# Mutating a nanobody against a Bacillales acetyltransferase

The target was an acetyltransferase from Bacillales: MVPLFNAYREFYGQPTDLKQAEQFIQERVEKEQSTIFLAYLNGEPVGFAQLFPTFSSVAMKRAFILNDLFVAVHARKKGVAKALIEQCYIYCQQENARYMMLETAKDNVNAQKLYEKVGMTTDDHVYYYSMYW

The starting nanobody, numbered sequentially rather than by an antibody scheme, was: QVQLQESGGGLVQPGGSLRLSCAASGGMTKKSPMSWVRQAPGEGREWVSSILDNSTFTFYADSVKGRFTIARDNVKNTLYLLMDSLKSDDTAVYYCAKHLLIKQPKNYEHWGQGTQVTVSS

The predicted pose of the binder on its target:
Amino acid sequence: MVPLFNAYREFYGQPTDLKQAEQFIQERVEKEQSTIFLAYLNGEPVGFAQLFPTFSSVAMKRAFILNDLFVAVHARKKGVAKALIEQCYIYCQQENARYMMLETAKDNVNAQKLYEKVGMTTDDHVYYYSMYW
Amino acid sequence: QVQLQESGGGLVQPGGSLRLSCAASGGMTKKSPMSWVRQAPGEGREWVSSILDNSTFTFYADSVKGRFTIARDNVKNTLYLLMDSLKSDDTAVYYCAKHLLIKQPKNYEHWGQGTQVTVSS
Repeated sequence: MVPLFNAYREFYGQPTDLKQAEQFIQERVEKEQSTIFLAYLNGEPVGFAQLFPTFSSVAMKRAFILNDLFVAVHARKKGVAKALIEQCYIYCQQENARYMMLETAKDNVNAQKLYEKVGMTTDDHVYYYSMYW
Repeated sequence: QVQLQESGGGLVQPGGSLRLSCAASGGMTKKSPMSWVRQAPGEGREWVSSILDNSTFTFYADSVKGRFTIARDNVKNTLYLLMDSLKSDDTAVYYCAKHLLIKQPKNYEHWGQGTQVTVSS
């Protein structure tokens, strides 16, 4: 998990920090603040998905954010990402979730095609506001 | 119409092993996602394990990782759960499920009737 998470952060331009990556992941799991699925090919971990729990107050139900989805470069185009998303879907069904949501870059066309193929839709009826510190 | 029948449950001591089977009448495609789910008395359902994409990908709940193994035999149309190092917390009715993902507006699952696993000394 930790090497994959660090590679994921490097893909987004962040420096390598295996110790901090391990501490972050360990804290999320220990505090029950995430659910992580690892995909293996030939006994090698090659991808992961991380769900963060949230809630829908209106529906009074749990919901999930698919916050991280990553596949190692050498394992791409072998169904890993699709399997991870499908596992997230199965898990959300079992948790009786209201929804699963994610963000993806507008130029990540391959990811977008995959999400739409599994039945996700975009939502352009709201504004998202943020404040950074 | 697909029907699922679990078997292989029973009474076992802590540290023991069992193999659960789930026979799928009406056939099972090698691409159909399958899972095991369990329910202890007075509790909600707990996802245990999934097998996807012609058995290429398997997933396990943290509570069973390293102890349970999911497998599928598409020739026999049978899903398996090999359970080792059993603990009292594993006591539950175990269900297999076949999932149809995408194109269905509701939770679309086929469930078996369950098989009881009891772990006690």

All structures and outcomes here came from computational predictions assessed at the binding interface, not from measurements.

Step 1. With I102L in CDR3, the predicted complex seemed more tightly bound. Both isoleucine and leucine rested against target V118, while binder framework residue V37 gained a contact with target Q94. Leucine's different branching may have suited this hydrophobic spot, though the local contacts did not show why. This variant became the template, the design on which further mutations were made.

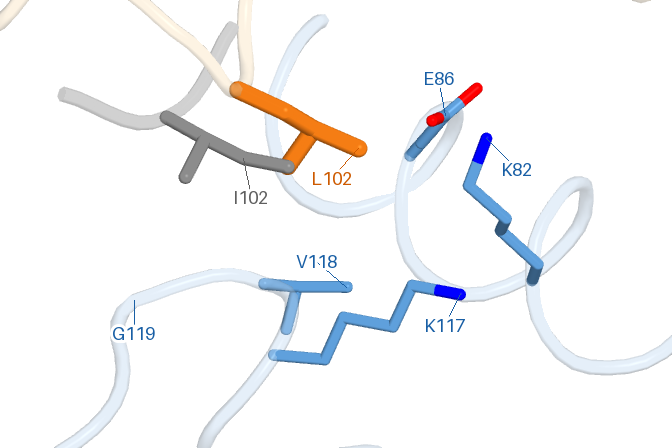
I102L near target K82, E86 and V118, with the old side chain gray, the new one orange and target residues blue. Only one of the repeated predictions is pictured each time, with dashes for its possible hydrogen bonds; the description keeps to bonds found in a majority of the models.

Step 2. Predicted binding after F57P in CDR2 was far weaker. The phenylalanine had covered target L41, G79, V80 and A83, a nonpolar patch between a strand and the start of a helix. The proline variant could not be placed reliably, perhaps because proline both removed the aromatic ring and constrained the backbone.

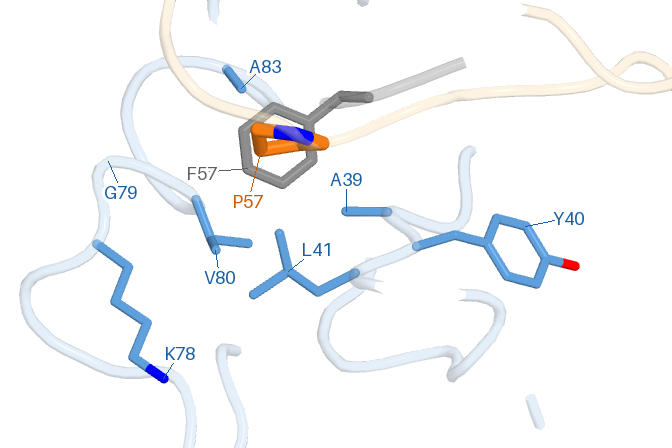
F57P near target L41, G79, V80 and A83.

Step 3. The binder with P105G in CDR3 was predicted to outbind the template. Proline had made no consistent contact, whereas glycine grazed target Y89 and G119, and binder P33 regained a contact with target I90. With so little direct contact, a more flexible loop seemed a plausible explanation. P105G was carried forward.

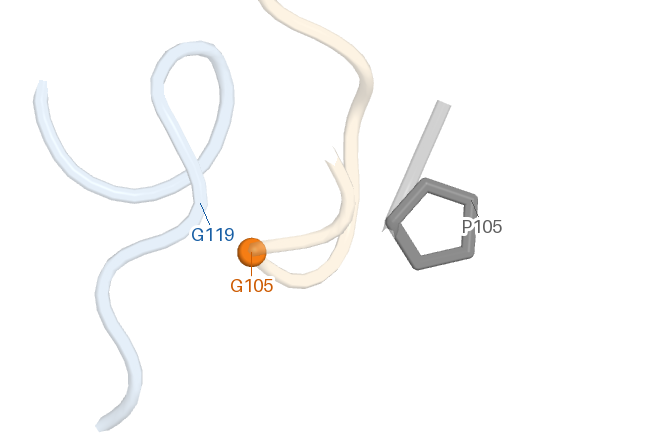
P105G near target G119, with the old binder laid onto the new pose.

Step 4. Next came F57Q in CDR2 with H99A in CDR3, and predicted affinity fell far below the template's. Binder F57 had covered its nonpolar patch, including target A39, and binder H99 had leaned on target I90. No dependable pose remained. Either a polar amide on that patch or the loss of histidine's ring could have been responsible.

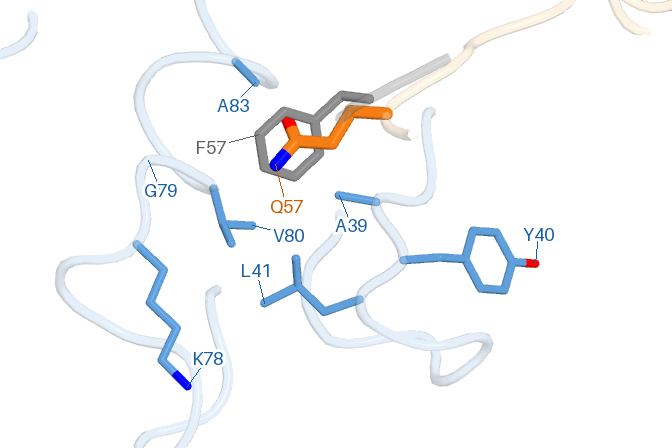
F57Q laid onto the earlier design's pose, near target A39, L41, V80 and A83.

Step 5. For L52F in CDR2, predicted binding moved in no clear direction. Leucine had contacted target A83 and E86, and phenylalanine also reached Q87 and I90 on that helix. Binder T58 gained a backbone hydrogen bond with target Y40 and binder F59 reached target A83, while binder V37 lost target Q94. The added contacts brought no evident benefit, so the template stayed.

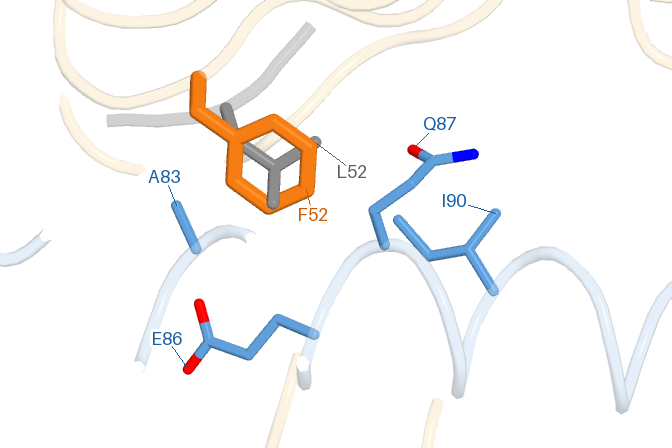
L52F beside target A83, E86, Q87 and I90.

Step 6. By the model's reckoning, the F59I variant was a far weaker binder than the template. This CDR2 phenylalanine had bridged the target's strand residues F37, L38 and A39 and helix residues L84 and Q87. Isoleucine gave no reliable pose, suggesting that hydrophobicity alone was insufficient here.

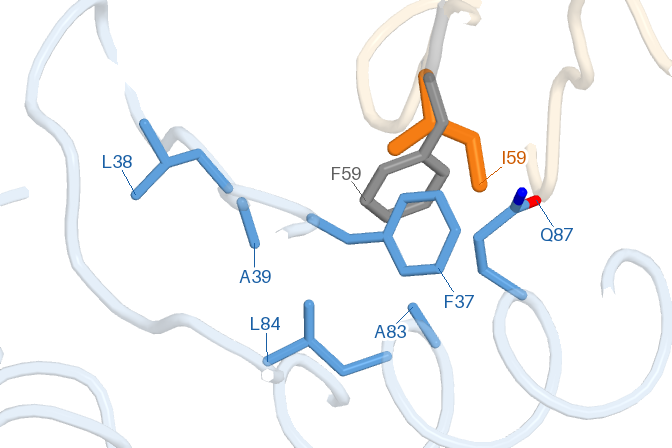
F59I laid onto the earlier design's pose, near target F37, A39, L84 and Q87.

Step 7. With F59L, the modelled complex seemed far more loosely bound. The ring's contacts across the target strand and helix again gave way to an uncertain placement. Since two differently branched aliphatic residues both fared badly, the site probably needed phenylalanine's size or flat face.

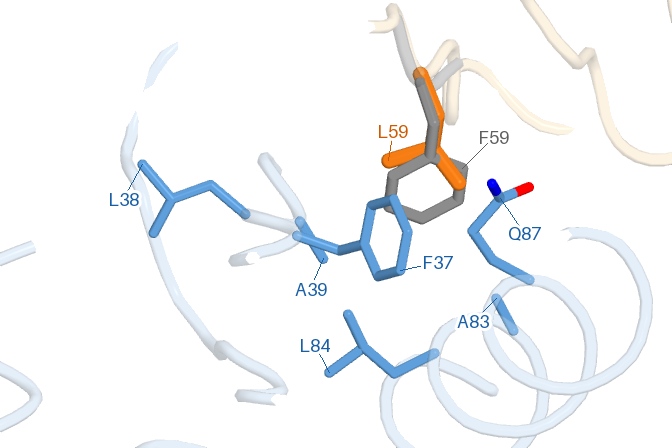
F59L laid onto the earlier design's pose, near target F37, A39, L84 and Q87.

Step 8. Computed binding after S50Y in CDR2 and L101K in CDR3 was far weaker. Binder S50 had hydrogen-bonded to target Q87, and binder L101 had lain against target E86 and Y89. The variant had no trustworthy pose. Tyrosine may have crowded a small site, or lysine may have disrupted the packing, but neither mutation was tested alone.

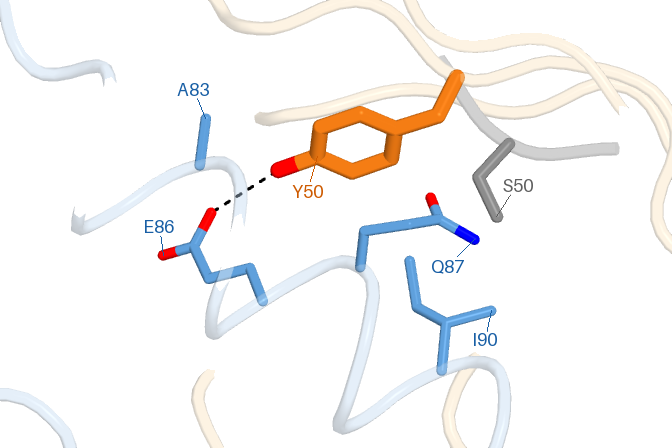
S50Y near target A83, E86, Q87 and I90.

Step 9. The binder with Q104T in CDR3 roughly matched the template in predicted binding. Both residues only brushed target G119, so exchanging one polar side chain for another apparently mattered little. The mutation was not kept.

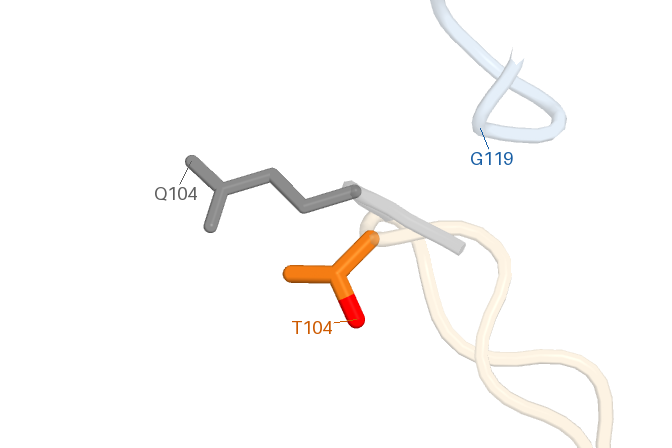
Q104T near target G119.

Step 10. The next mutation was F57M. Relative to the template, predicted affinity was sharply lowered. Methionine still met target L41, V80 and A83 but lost A39 and G79. Binder V37, E109 and W111 all lost their contacts with target Q94, though binder S35 gained a hydrogen bond to it and binder F59 and L101 added packing. A flexible chain may have seated the nanobody less well than the ring did.

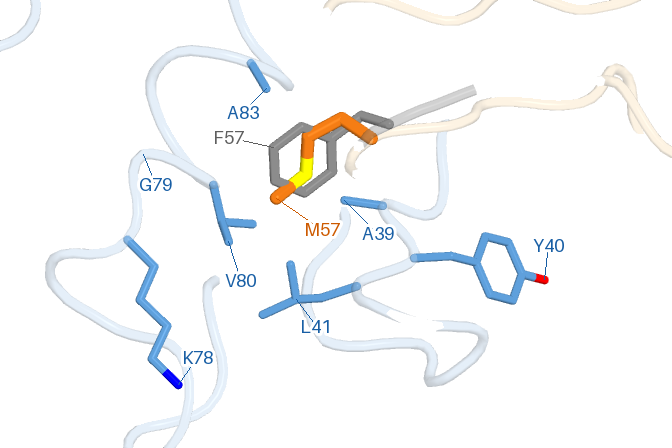
F57M near target A39, L41, G79, V80 and A83.

Step 11. For L52F together with F57I, the direction of predicted binding was upward. Binder F52 added target Q87 to leucine's contacts, while binder I57 kept target G79, V80 and A83 but gave up A39 and L41. Binder T56 and T58 formed backbone-to-backbone hydrogen bonds with target N42 and Y40, respectively, and binder F59 reached target A83. Binder P33, V37 and W47 lost contacts with target I90, Q94 and Y91, respectively. Because L52F alone had been neutral, the gain required F57I, although it may have needed both. Compact isoleucine perhaps let CDR2 settle along the target strand. Both mutations entered the template.

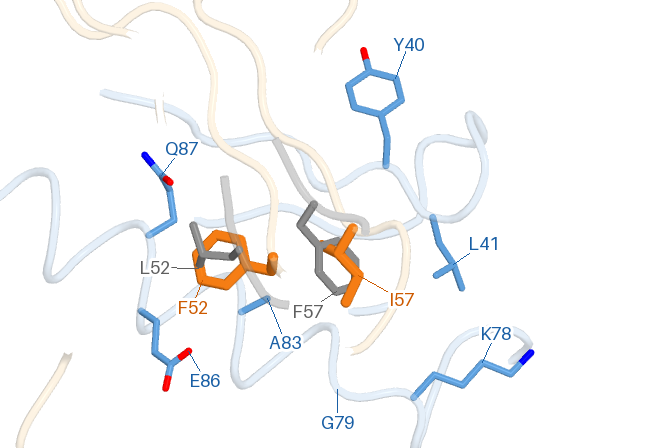
F57I and L52F near target Y40, L41, G79, A83, E86 and Q87.

Step 12. By the model's reckoning, the S55T variant was about as good a binder as the template. This CDR2 serine had only skimmed target L41 and K78, and threonine made no lasting contact. Little seemed to depend on the position, and serine stayed.

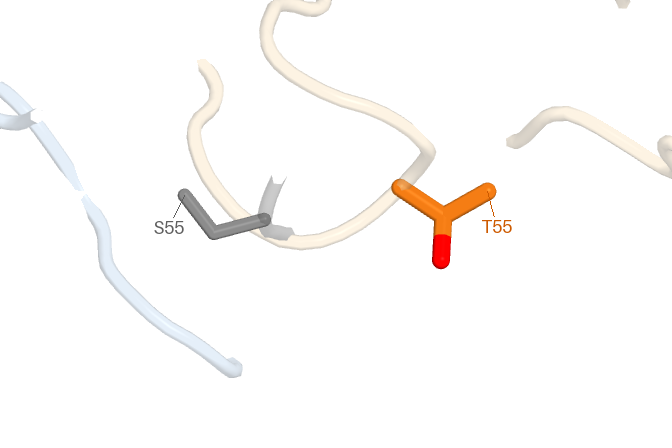
S55T with the old binder laid onto the new pose and no target residue close enough to draw.

Step 13. With I57S, the predicted complex seemed far more loosely bound. Isoleucine had covered target G79, V80 and A83, whereas the serine variant found no convincing pose. A small polar side chain presumably left that nonpolar surface poorly buried.

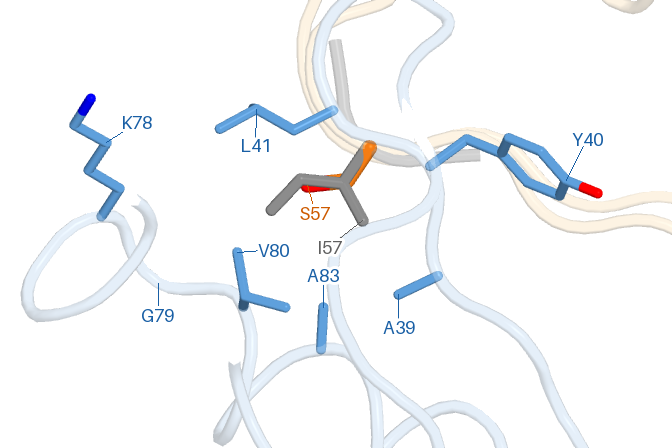
I57S laid onto the earlier design's pose, near target G79, V80 and A83.

Step 14. Predicted binding after Q104G was about the same. Glutamine had lightly touched target G119 and T121, and glycine still grazed G119. The side chain appeared dispensable, but removing it gained nothing, so the template stood.

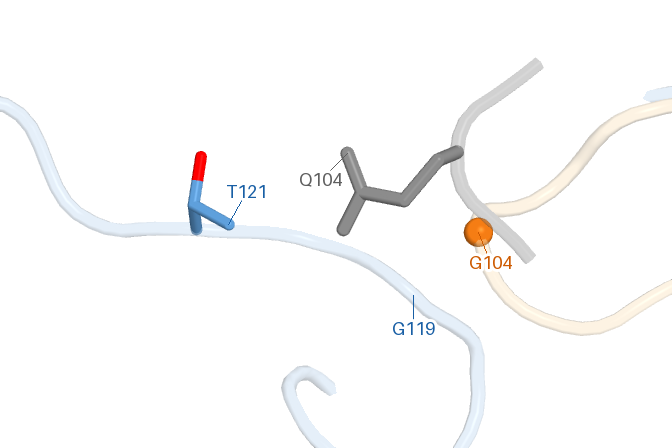
Q104G near target G119 and T121.

Step 15. The binder with F52V was predicted to underperform the template. Valine retained target A83 but lost E86 and Q87, and the backbone hydrogen bond between binder T56 and target N42 disappeared. Valine was probably too short to reach along the helix as leucine and phenylalanine had.

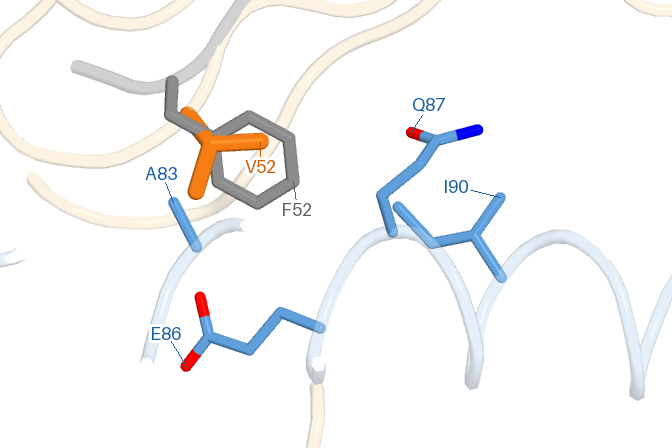
F52V beside target A83, E86, Q87 and I90.

Step 16. Q104G was then paired with E109T, also in CDR3. Expected affinity was neither clearly raised nor lowered. Binder position 104 lost its faint contacts with target G119 and T121, while position 109 brushed target Q93 with or without its charge. Both seemed peripheral in this template, and neither mutation was kept.

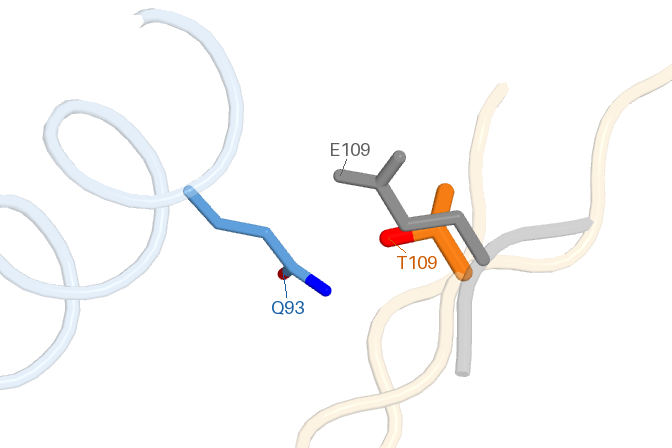
E109T near target Q93.

Step 17. For N107T in CDR3, predicted binding showed no clear shift. Asparagine had lain against target Q93 and hydrogen-bonded to it, including through the backbone, whereas threonine kept only the packing. Those bonds may have been worth little more than bonds to water. Asparagine stayed.

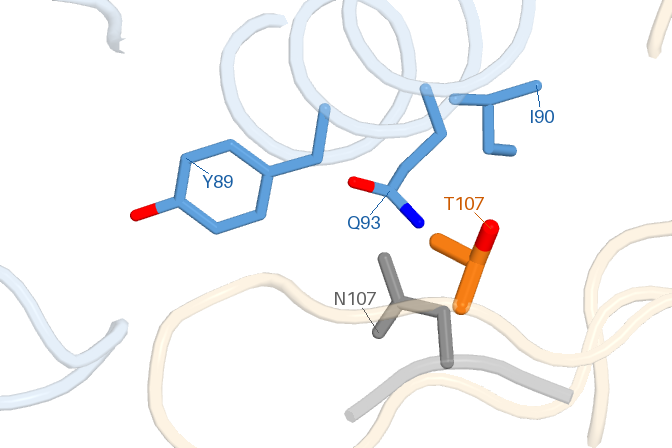
N107T near target Y89, I90 and Q93.

Step 18. In the model, the K103P variant bound about as well as the template. This CDR3 lysine had scarcely reached target E116, while proline formed a backbone-to-backbone hydrogen bond with target G119. The contacts did not explain why the new bond brought no gain, and the mutation was not adopted.

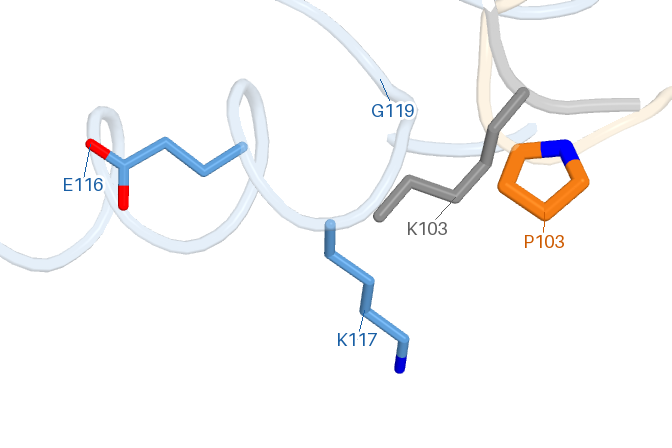
K103P near target E116, K117 and G119.

The best design came from step 11 and carried L52F, F57I, I102L and P105G. It had a confidently modelled interface and was predicted to bind far better than the starting nanobody. Its sequence was: QVQLQESGGGLVQPGGSLRLSCAASGGMTKKSPMSWVRQAPGEGREWVSSIFDNSTITFYADSVKGRFTIARDNVKNTLYLLMDSLKSDDTAVYYCAKHLLLKQGKNYEHWGQGTQVTVSS

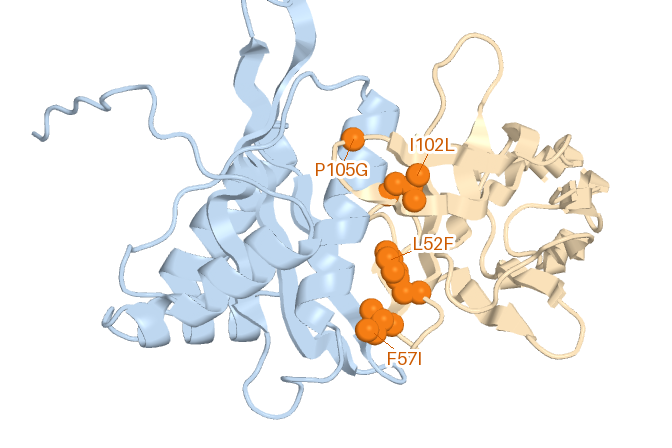
The final complex, with the target pale blue, the binder pale orange and side chains that differ from the start as orange spheres.

Against this target, the predictions favored a hydrophobic CDR2 spanning the target's F37–L41 strand and the neighboring helix. Binder position 59 needed phenylalanine rather than leucine or isoleucine. Position 57 preferred a bulky, fairly rigid hydrophobic residue, either phenylalanine or, alongside F52, isoleucine. Position 52 needed the reach of leucine or phenylalanine. The best model also had backbone hydrogen bonds from binder T56 and T58, a hydrogen bond from binder S50 to target Q87, and binder H99 and L101 against target I90, though their separate contributions were untested.

In CDR3, the predictions favored leucine at 102 and glycine at 105, and were indifferent to the mutations tried at 103, 104, 107 and 109. They argued against proline, serine or methionine at 57, valine at 52, and the pairs F57Q with H99A and S50Y with L101K.